# Side-chain replacements in a minibinder against Streptomyces EACC1

The target was the effector-associated constant component EACC1 from Streptomyces.

Target sequence: MIFGFDGDEQTVAGHTQSLAAWFDDTENLARAEITKLSRPPVPGRQGAFDEALRVYAESGQVLAAALTAYCNWLLYRVKSRSVPVKVTCPNGVEITATARSEQDVPRIKAKILRDCAM

Starting binder: PPPLTPAERRARRRALIRELRERAREKLRRKGRRDPNEIDVIVKRFAQQLSDNGVQLGALSPDSPEQQAILRRFDAVLDAL

Predicted structure:
């Protein structure tokens, strides 16, 4: 399951780093493998930037816990800005949405649950 | 003194997060509130707010005045619940 973002490199890297710290602080995700996905460096830029987090787990319960933590993070993050998100389901379905307020988060969660068959 | 490694910074951060969680757990228990998700969100939001304000949680010494001030600030947040 991949939690990605849309926007310029600094915004995307900021969201990715913030979410990575949020997942690292979540104890019930210790059985998940969380990997930063980065783009290669572009000539004239200082280096690669992190664009998404991949969450791998053998248990559907652990993936459900990751989704819950992600939605709680999104509730926090939208207090200061809109968050354009790109979520890739384990089944390969891609979901795009923009969280503009706390009211959007339940709708995005429901869409993820439905489209990822969770 | 040599600078902290990334692993040492991560360990210090995790230790501080554990301390915040224990304080939140105890405070909410005294109020009859035991929801692990509530505790988890309170702690992580506080940690994210500090990071957003430029505080490097993994760089703080456990006995430093700076870390003690953070713990007192968190206790005040818990008292307001």
């Amino acid at each position: 399951m991949i939690f990605g973002f849309d926007g310029d490199e600094q915004t995307v890297a900021g969201h990715t780093q913030s979410l990575a710290a949020w997942f690292d602080d979540t104890e019930n995700l210790a059985r998940a493998e969380i990997t930063k996905l980065s783009r290669p460096p572009v000539p004239g830029r200082q280096g690669a930037f992190d664009e998404a987090l991949r969450v791998y787990a053998e248990s559907g319960q652990v993936l459900a816990a990751a989704l819950t933590a992600y939605c709680n993070w999104l509730l926090y993050r939208v207090k200061s800005r809109s968050v354009p998100v790109k979520v890739t389901c384990p089944n390969g379905v891609e979901i795009t949405a923009t969280a503009r307020s706390e009211q959007d988060v339940p709708r995005i969660k429901a869409k993820i649950l439905r489209d990822c068959a969770m | 003194p040599p600078p902290l490694t990334p692993a040492e910074r991560r360990a210090r951060r995790r230790a501080l997060i554990r301390e915040l969680r224990e304080r939140a757990r105890e405070k909410l228990r005294r109020k009859g509130r035991r929801d692990p998700n509530e505790i988890d969100v309170i702690v992580k939001r506080f940690a994210q707010q500090l990071s957003d304000n430029g505080v490097q949680l993994g760089a703080l010494s456990p006995d430093s005045p700076e870390q003690q001030a953070i713990l007192r600030r968190f206790d005040a947040v818990l008292d307001a619940l």

All structures and outcomes here were predicted by computation, not measured.

## Helix 1 and the target's Asp24

The predicted verdict on the first candidate, Arg14Met, was greatly reduced binding. In the starting design, which served as the reference, the binder's Arg14 formed a salt bridge with the target's Asp24. Methionine has no charge to offer a carboxylate, and with it the binder could not be placed reliably on the target.

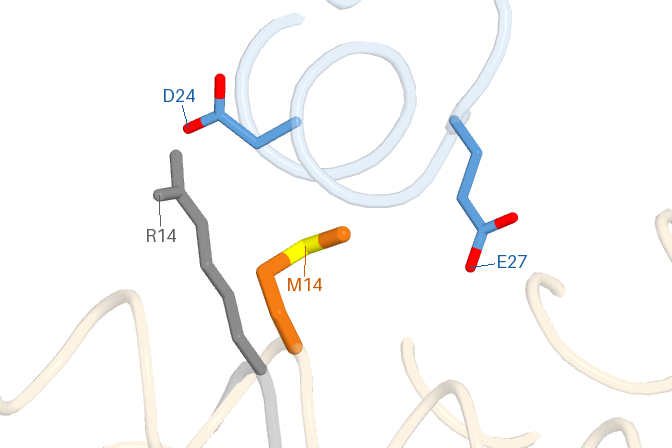
Arg14Met near the target's Asp24 and Glu27, with the old side chain in gray, the new one in orange and target residues in blue. In every panel, a dashed line is a polar contact in that particular model; only those that persist from model to model count as bonds in the text.

## Helix 2 along the target's Trp22 and Tyr76

Gln48His with Asp52Phe left the binder's predicted hold far looser than the reference's. Gln48 had hydrogen-bonded to the target's Ser18, including its backbone, and lain against Trp22 and Tyr76, while the binder's Asp52 hydrogen-bonded to that tyrosine. Rings may have fitted this polar arrangement poorly, but there was no trustworthy complex to inspect.

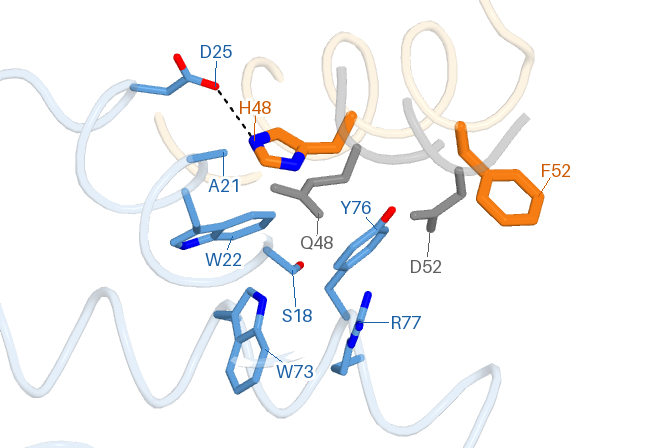
Gln48His and Asp52Phe, with target residues including Ser18, Trp22 and Tyr76.

For Arg45Thr with Gln49Arg, the model indicated improved binding, and this candidate became the reference. Arg45 had rested on the target's Trp22 and Tyr76, with its positive charge near Lys79. The shorter, neutral threonine kept only the Tyr76 contact. Relief of repulsion was an incomplete explanation, because the binder's new Arg49, lying on Tyr76 as the glutamine had, also came close to Lys79.

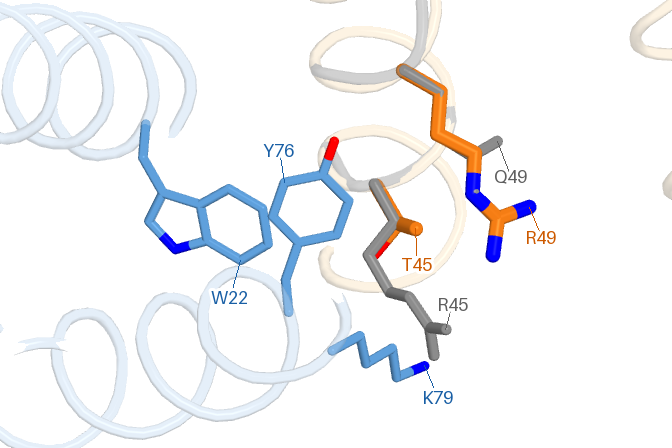
Arg45Thr and Gln49Arg beside the target's Trp22, Tyr76 and Lys79.

Put simply, Thr45Arg with Arg49Glu was predicted to make the binder stick less tightly, so the reference stood. Arg45 regained the target's Trp22 along with the unfavorable approach to Lys79. Glu49 stayed on the target's Tyr76 but formed no salt bridge with Lys79. The result fitted a preference for threonine at binder position 45, although the glutamate could also have been responsible.

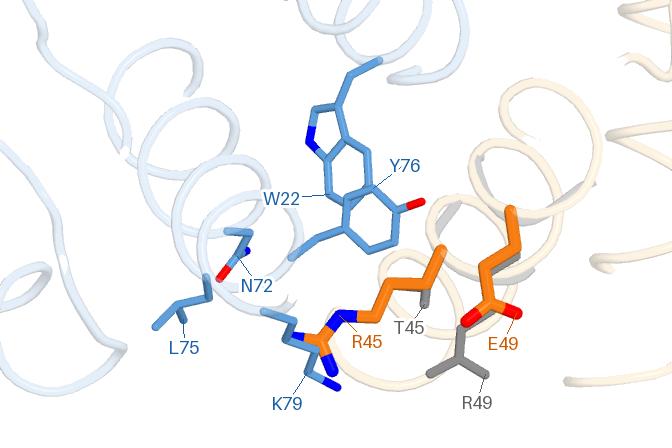
Thr45Arg and Arg49Glu, with target residues including Trp22, Tyr76 and Lys79.

## The ends of helix 2

The computed verdict on Asn37Phe with Asp40Glu was sharply reduced binding. Asn37 had only grazed the target's Thr68 and Asn72, and the phenylalanine settled against Thr68. Asp40 had brushed the target's Asp25 and Thr26, whereas the longer glutamate brought its negative charge near Glu27. That repulsion plausibly outweighed the added packing, though neither replacement was tried alone.

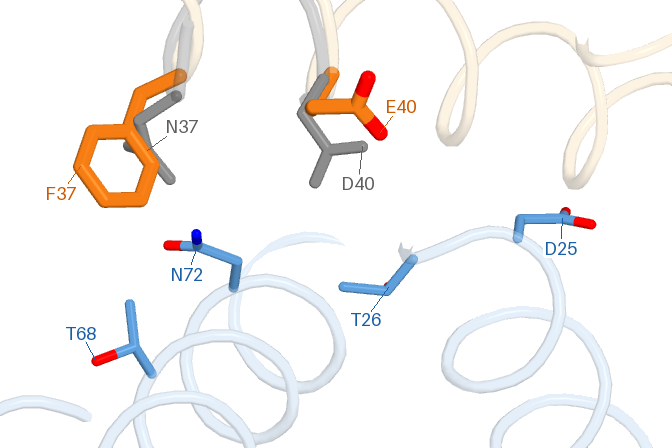
Asp40Glu and Asn37Phe near the target's Asp25, Thr26, Thr68 and Asn72.

Arg49Lys with Ser61Ala left the modelled hold about as it was, and the reference was kept. Lysine lay on the target's Tyr76 as arginine had, without the close approach to Lys79, suggesting that this repulsion cost little. Binder position 61, in a loop beyond the helix, had no lasting target contact as either residue.

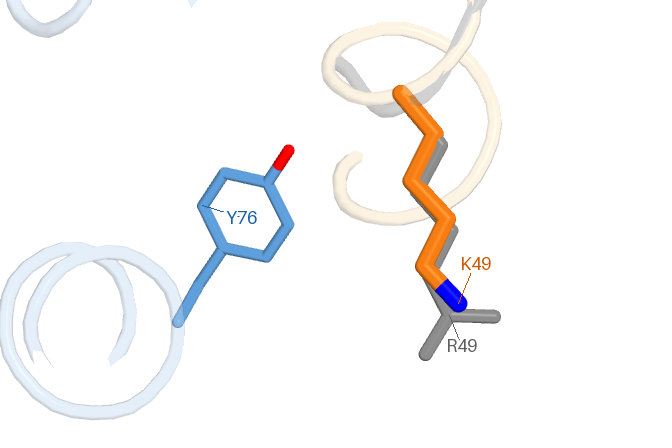
Arg49Lys next to the target's Tyr76.

## Around the target's Asp25 and Glu27

The prediction for Ile17Phe with Ala47Leu was impaired binding. Phenylalanine rested on the target's Asp25 as isoleucine had, and leucine, like alanine, hardly reached it. Meanwhile, the binder's Arg21 lost its hydrogen bond to the Asp25 backbone and its packing against Glu27. The extra bulk seemed to disturb a neighbor while adding nothing useful.

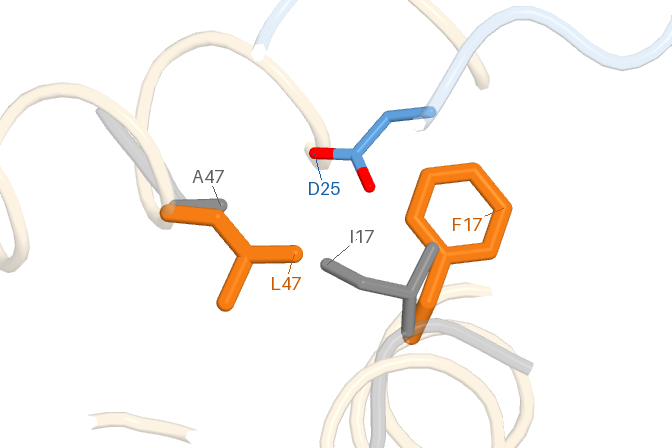
Ile17Phe and Ala47Leu around the target's Asp25.

In short, Arg21Gln was expected to make the binder stick far less tightly. Arginine had lain along the target's Glu27, formed a salt bridge with it and hydrogen-bonded to the Asp25 backbone. The shorter, uncharged glutamine only skimmed both. The binder's Gln48 also lost its bond to the target's Ser18 backbone, and Arg49 left Tyr76, suggesting that Arg21 helped seat both helices.

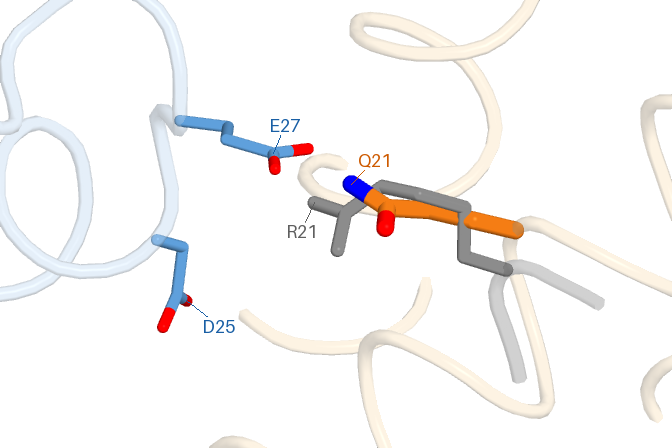
Arg21Gln facing the target's Asp25 and Glu27.

## The contacts at the target's Ser18 and Asp24

For Gln48Glu with Asp52Glu, the predicted verdict was much weaker binding. No dependable bound arrangement emerged to compare with Gln48's bonds to the target's Ser18 or Asp52's bond to Tyr76. Both replacements looked modest, but the first exchanged a hydrogen-bond donor for a negative charge, and the second lengthened a side chain that already reached its partner.

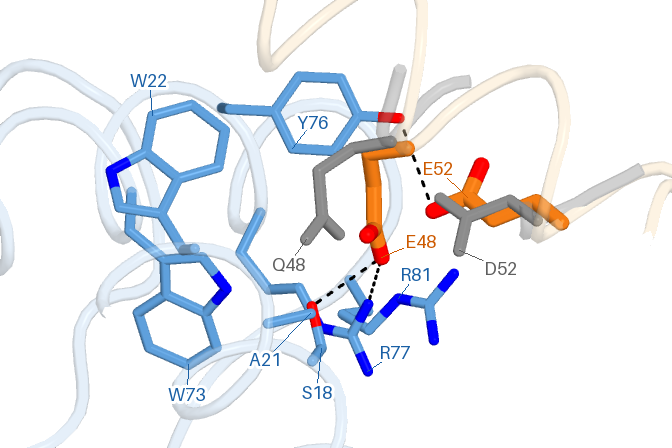
Gln48Glu and Asp52Glu, with target residues including Ser18, Trp22, Tyr76 and Arg77.

Arg14Met with Gln48Phe left the computed hold far looser than the reference's. Phenylalanine lay against the target's Ala21, Trp22 and Tyr76 but gave up the hydrogen bonds to Ser18. Methionine lost the Asp24 salt bridge and only brushed the target's Asp25, while the binder's Ile17 and Arg21 also shed contacts. Since Arg14Met had already been damaging alone, the phenylalanine's own effect remained unclear.

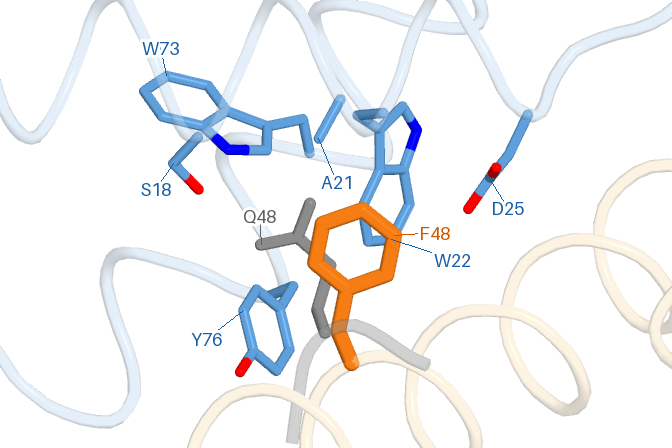
Gln48Phe among the target's Ser18, Ala21, Trp22 and Tyr76.

The model's answer for Arg10Pro was severely impaired binding. In the reference, Arg10 also formed a salt bridge with the target's Asp24, whereas proline made no persistent contact. The binder's Arg14 lost its own bridge as well, and Arg49 came away from the target's Tyr76. Proline lacks a backbone NH, so distortion of helix 1 may have compounded the missing charge.

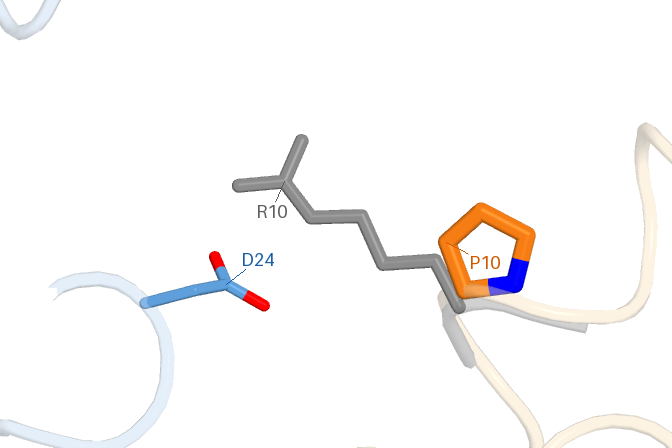
Arg10Pro near the target's Asp24.

Simply put, Arg14Gln with Ala47Gly was predicted to make the binder stick much less tightly. Glutamine scarcely reached the target's Asp24, suggesting that polarity could not stand in for arginine's charge and length. Glycine gave up alanine's faint contact with the target's Asp25 and may also have made helix 2 less stable.

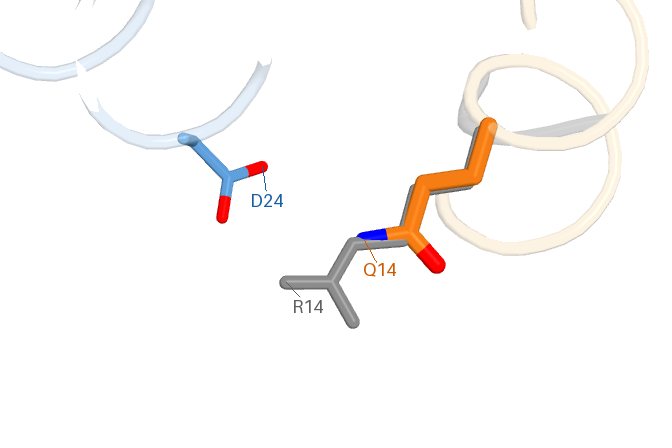
Arg14Gln near the target's Asp24.

## Both helices around the target's Trp22 to Glu27

The modelled verdict on Lys44Ala was improved binding, making this candidate the reference. Lysine had lain across the target's Trp22, Asp25 and Thr26 and hydrogen-bonded to Thr26. Alanine kept only Trp22, but the binder's Asp40 now settled against Thr26 and hydrogen-bonded to the Glu27 backbone. Despite its contacts, the long lysine had probably obstructed a better fit.

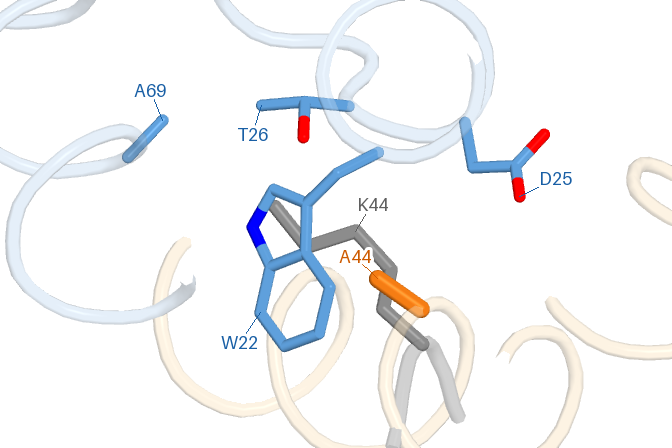
Lys44Ala beside the target's Trp22, Asp25, Thr26 and Ala69.

Arg14Asn left the predicted hold looser than that of the new reference. The short, neutral asparagine made only marginal contact with the target's Asp24. As with methionine and glutamine, the missing salt bridge was the likely cause.

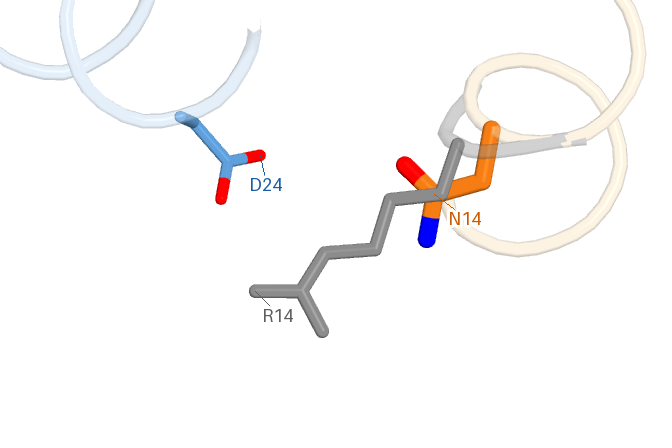
Arg14Asn near the target's Asp24.

For Gln48Glu alone, the model indicated heavily impaired binding. No reliable complex was obtained, even with the binder's Asp52 intact. Glutamate is nearly the same shape as glutamine, so chemistry was the likelier problem than size. It could not donate a hydrogen bond to the target's Ser18, and it would have put a charge against Trp22 and Tyr76.

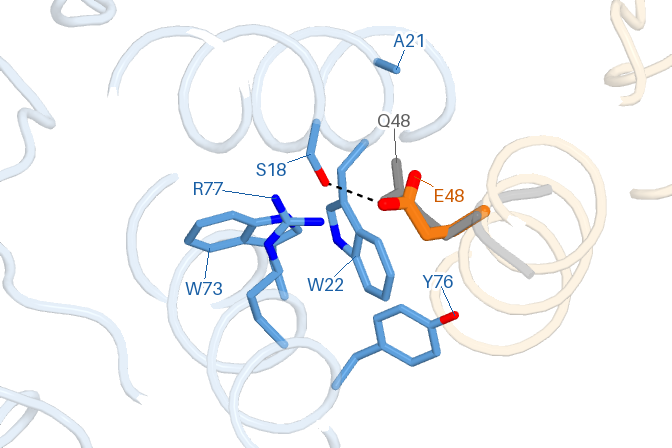
Gln48Glu, with target residues including Ser18, Ala21, Trp22 and Tyr76.

In plain terms, Arg21Lys with Ala47His was expected to make the binder stick less tightly. Lysine hydrogen-bonded to the backbone of the target's Asp25 but lost arginine's packing and salt bridge with Glu27. Histidine gained packing and a hydrogen bond at Asp25, which alanine had hardly reached. However, the binder's Ile17 came off Asp25 and its Arg49 off Tyr76, so the gains apparently did not cover the losses.

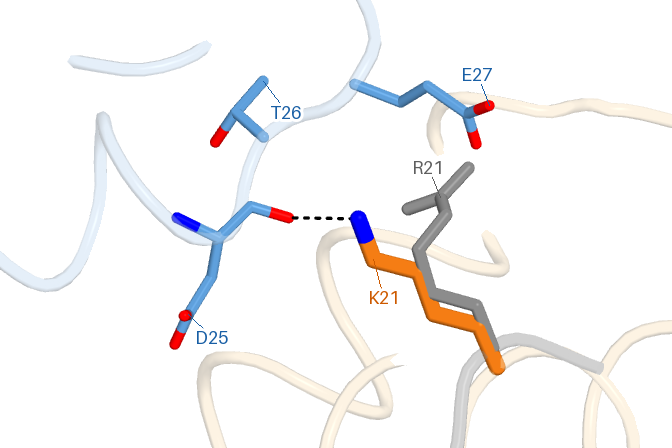
Arg21Lys beside the target's Asp25, Thr26 and Glu27.

## The rim of the interface

The computed verdict on Ser51Asp with Gln67Ala was improved binding, and both were carried into the reference. Ser51 had no steady target contact, and aspartate only grazed the target's Ala21. Binder position 67, in helix 3, made no lasting contact before or after. The contacts did not explain the gain, and neither replacement could be credited separately.

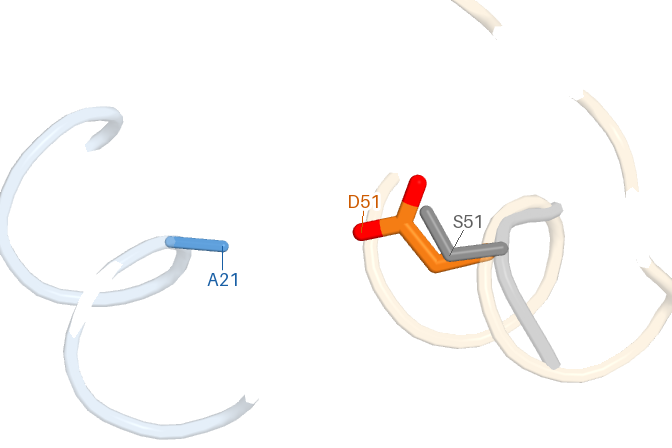
Ser51Asp near the target's Ala21.

Arg13Asn with Thr45Trp left the predicted hold far looser, and the reference stood. Arg13 had formed a salt bridge with the target's Asp25, and Thr45 had rested on Tyr76. Lost charge, crowding by the large indole, or both could have been responsible, but the binder's placement was too uncertain to tell.

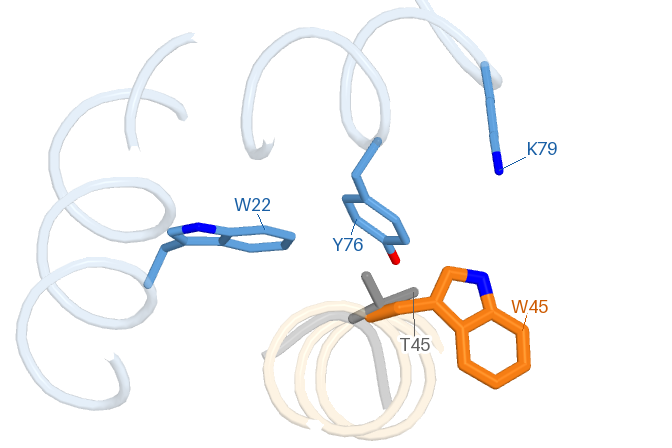
Thr45Trp, laid onto the earlier design's pose, beside the target's Trp22, Tyr76 and Lys79.

## What the predictions favored against EACC1

The best design carried Lys44Ala, Arg45Thr, Gln49Arg, Ser51Asp and Gln67Ala. Its interface was modelled with confidence, and its predicted binding was far better than that of the starting design.

Final binder: PPPLTPAERRARRRALIRELRERAREKLRRKGRRDPNEIDVIVATFAQRLDDNGVQLGALSPDSPEAQAILRRFDAVLDAL

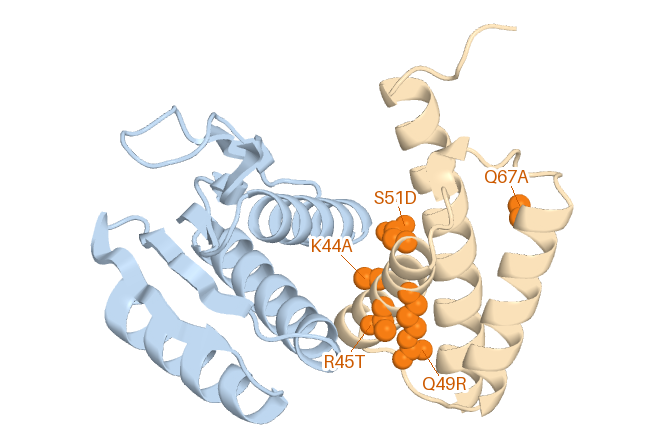
The final complex, with the target in pale blue, the binder in pale orange and the side chains that differ from the start as orange spheres.

On helix 1, the predictions favored arginines facing the target's acidic patch. The binder's Arg10 and Arg14 paired with Asp24, Arg13 with Asp25, and Arg21 and Arg25 with Glu27, while Ile17 lay against Asp25. The evidence was clearest at binder positions 10, 14 and 21, where single replacements each weakened predicted binding.

On helix 2, they favored glutamine at position 48, bonding to the target's Ser18 while resting on Trp22 and Tyr76. Small side chains suited the positions nearby, with the binder's Ala44 on Trp22 and Thr45 on Tyr76. Position 49 accepted arginine or lysine against that tyrosine, and the binder's Asp52 hydrogen-bonded to it. At the helix's other end, Asp40 met the target's Thr26 and Glu27 backbone, and Val41 sat on Asn72.

The clearest things to avoid were neutral replacements for the arginines at binder positions 10, 14 and 21, glutamate at 48 and a long lysine at 44. Paired replacements also argued, less firmly, against glutamate at 40 and added bulk at 17, 45 or 47.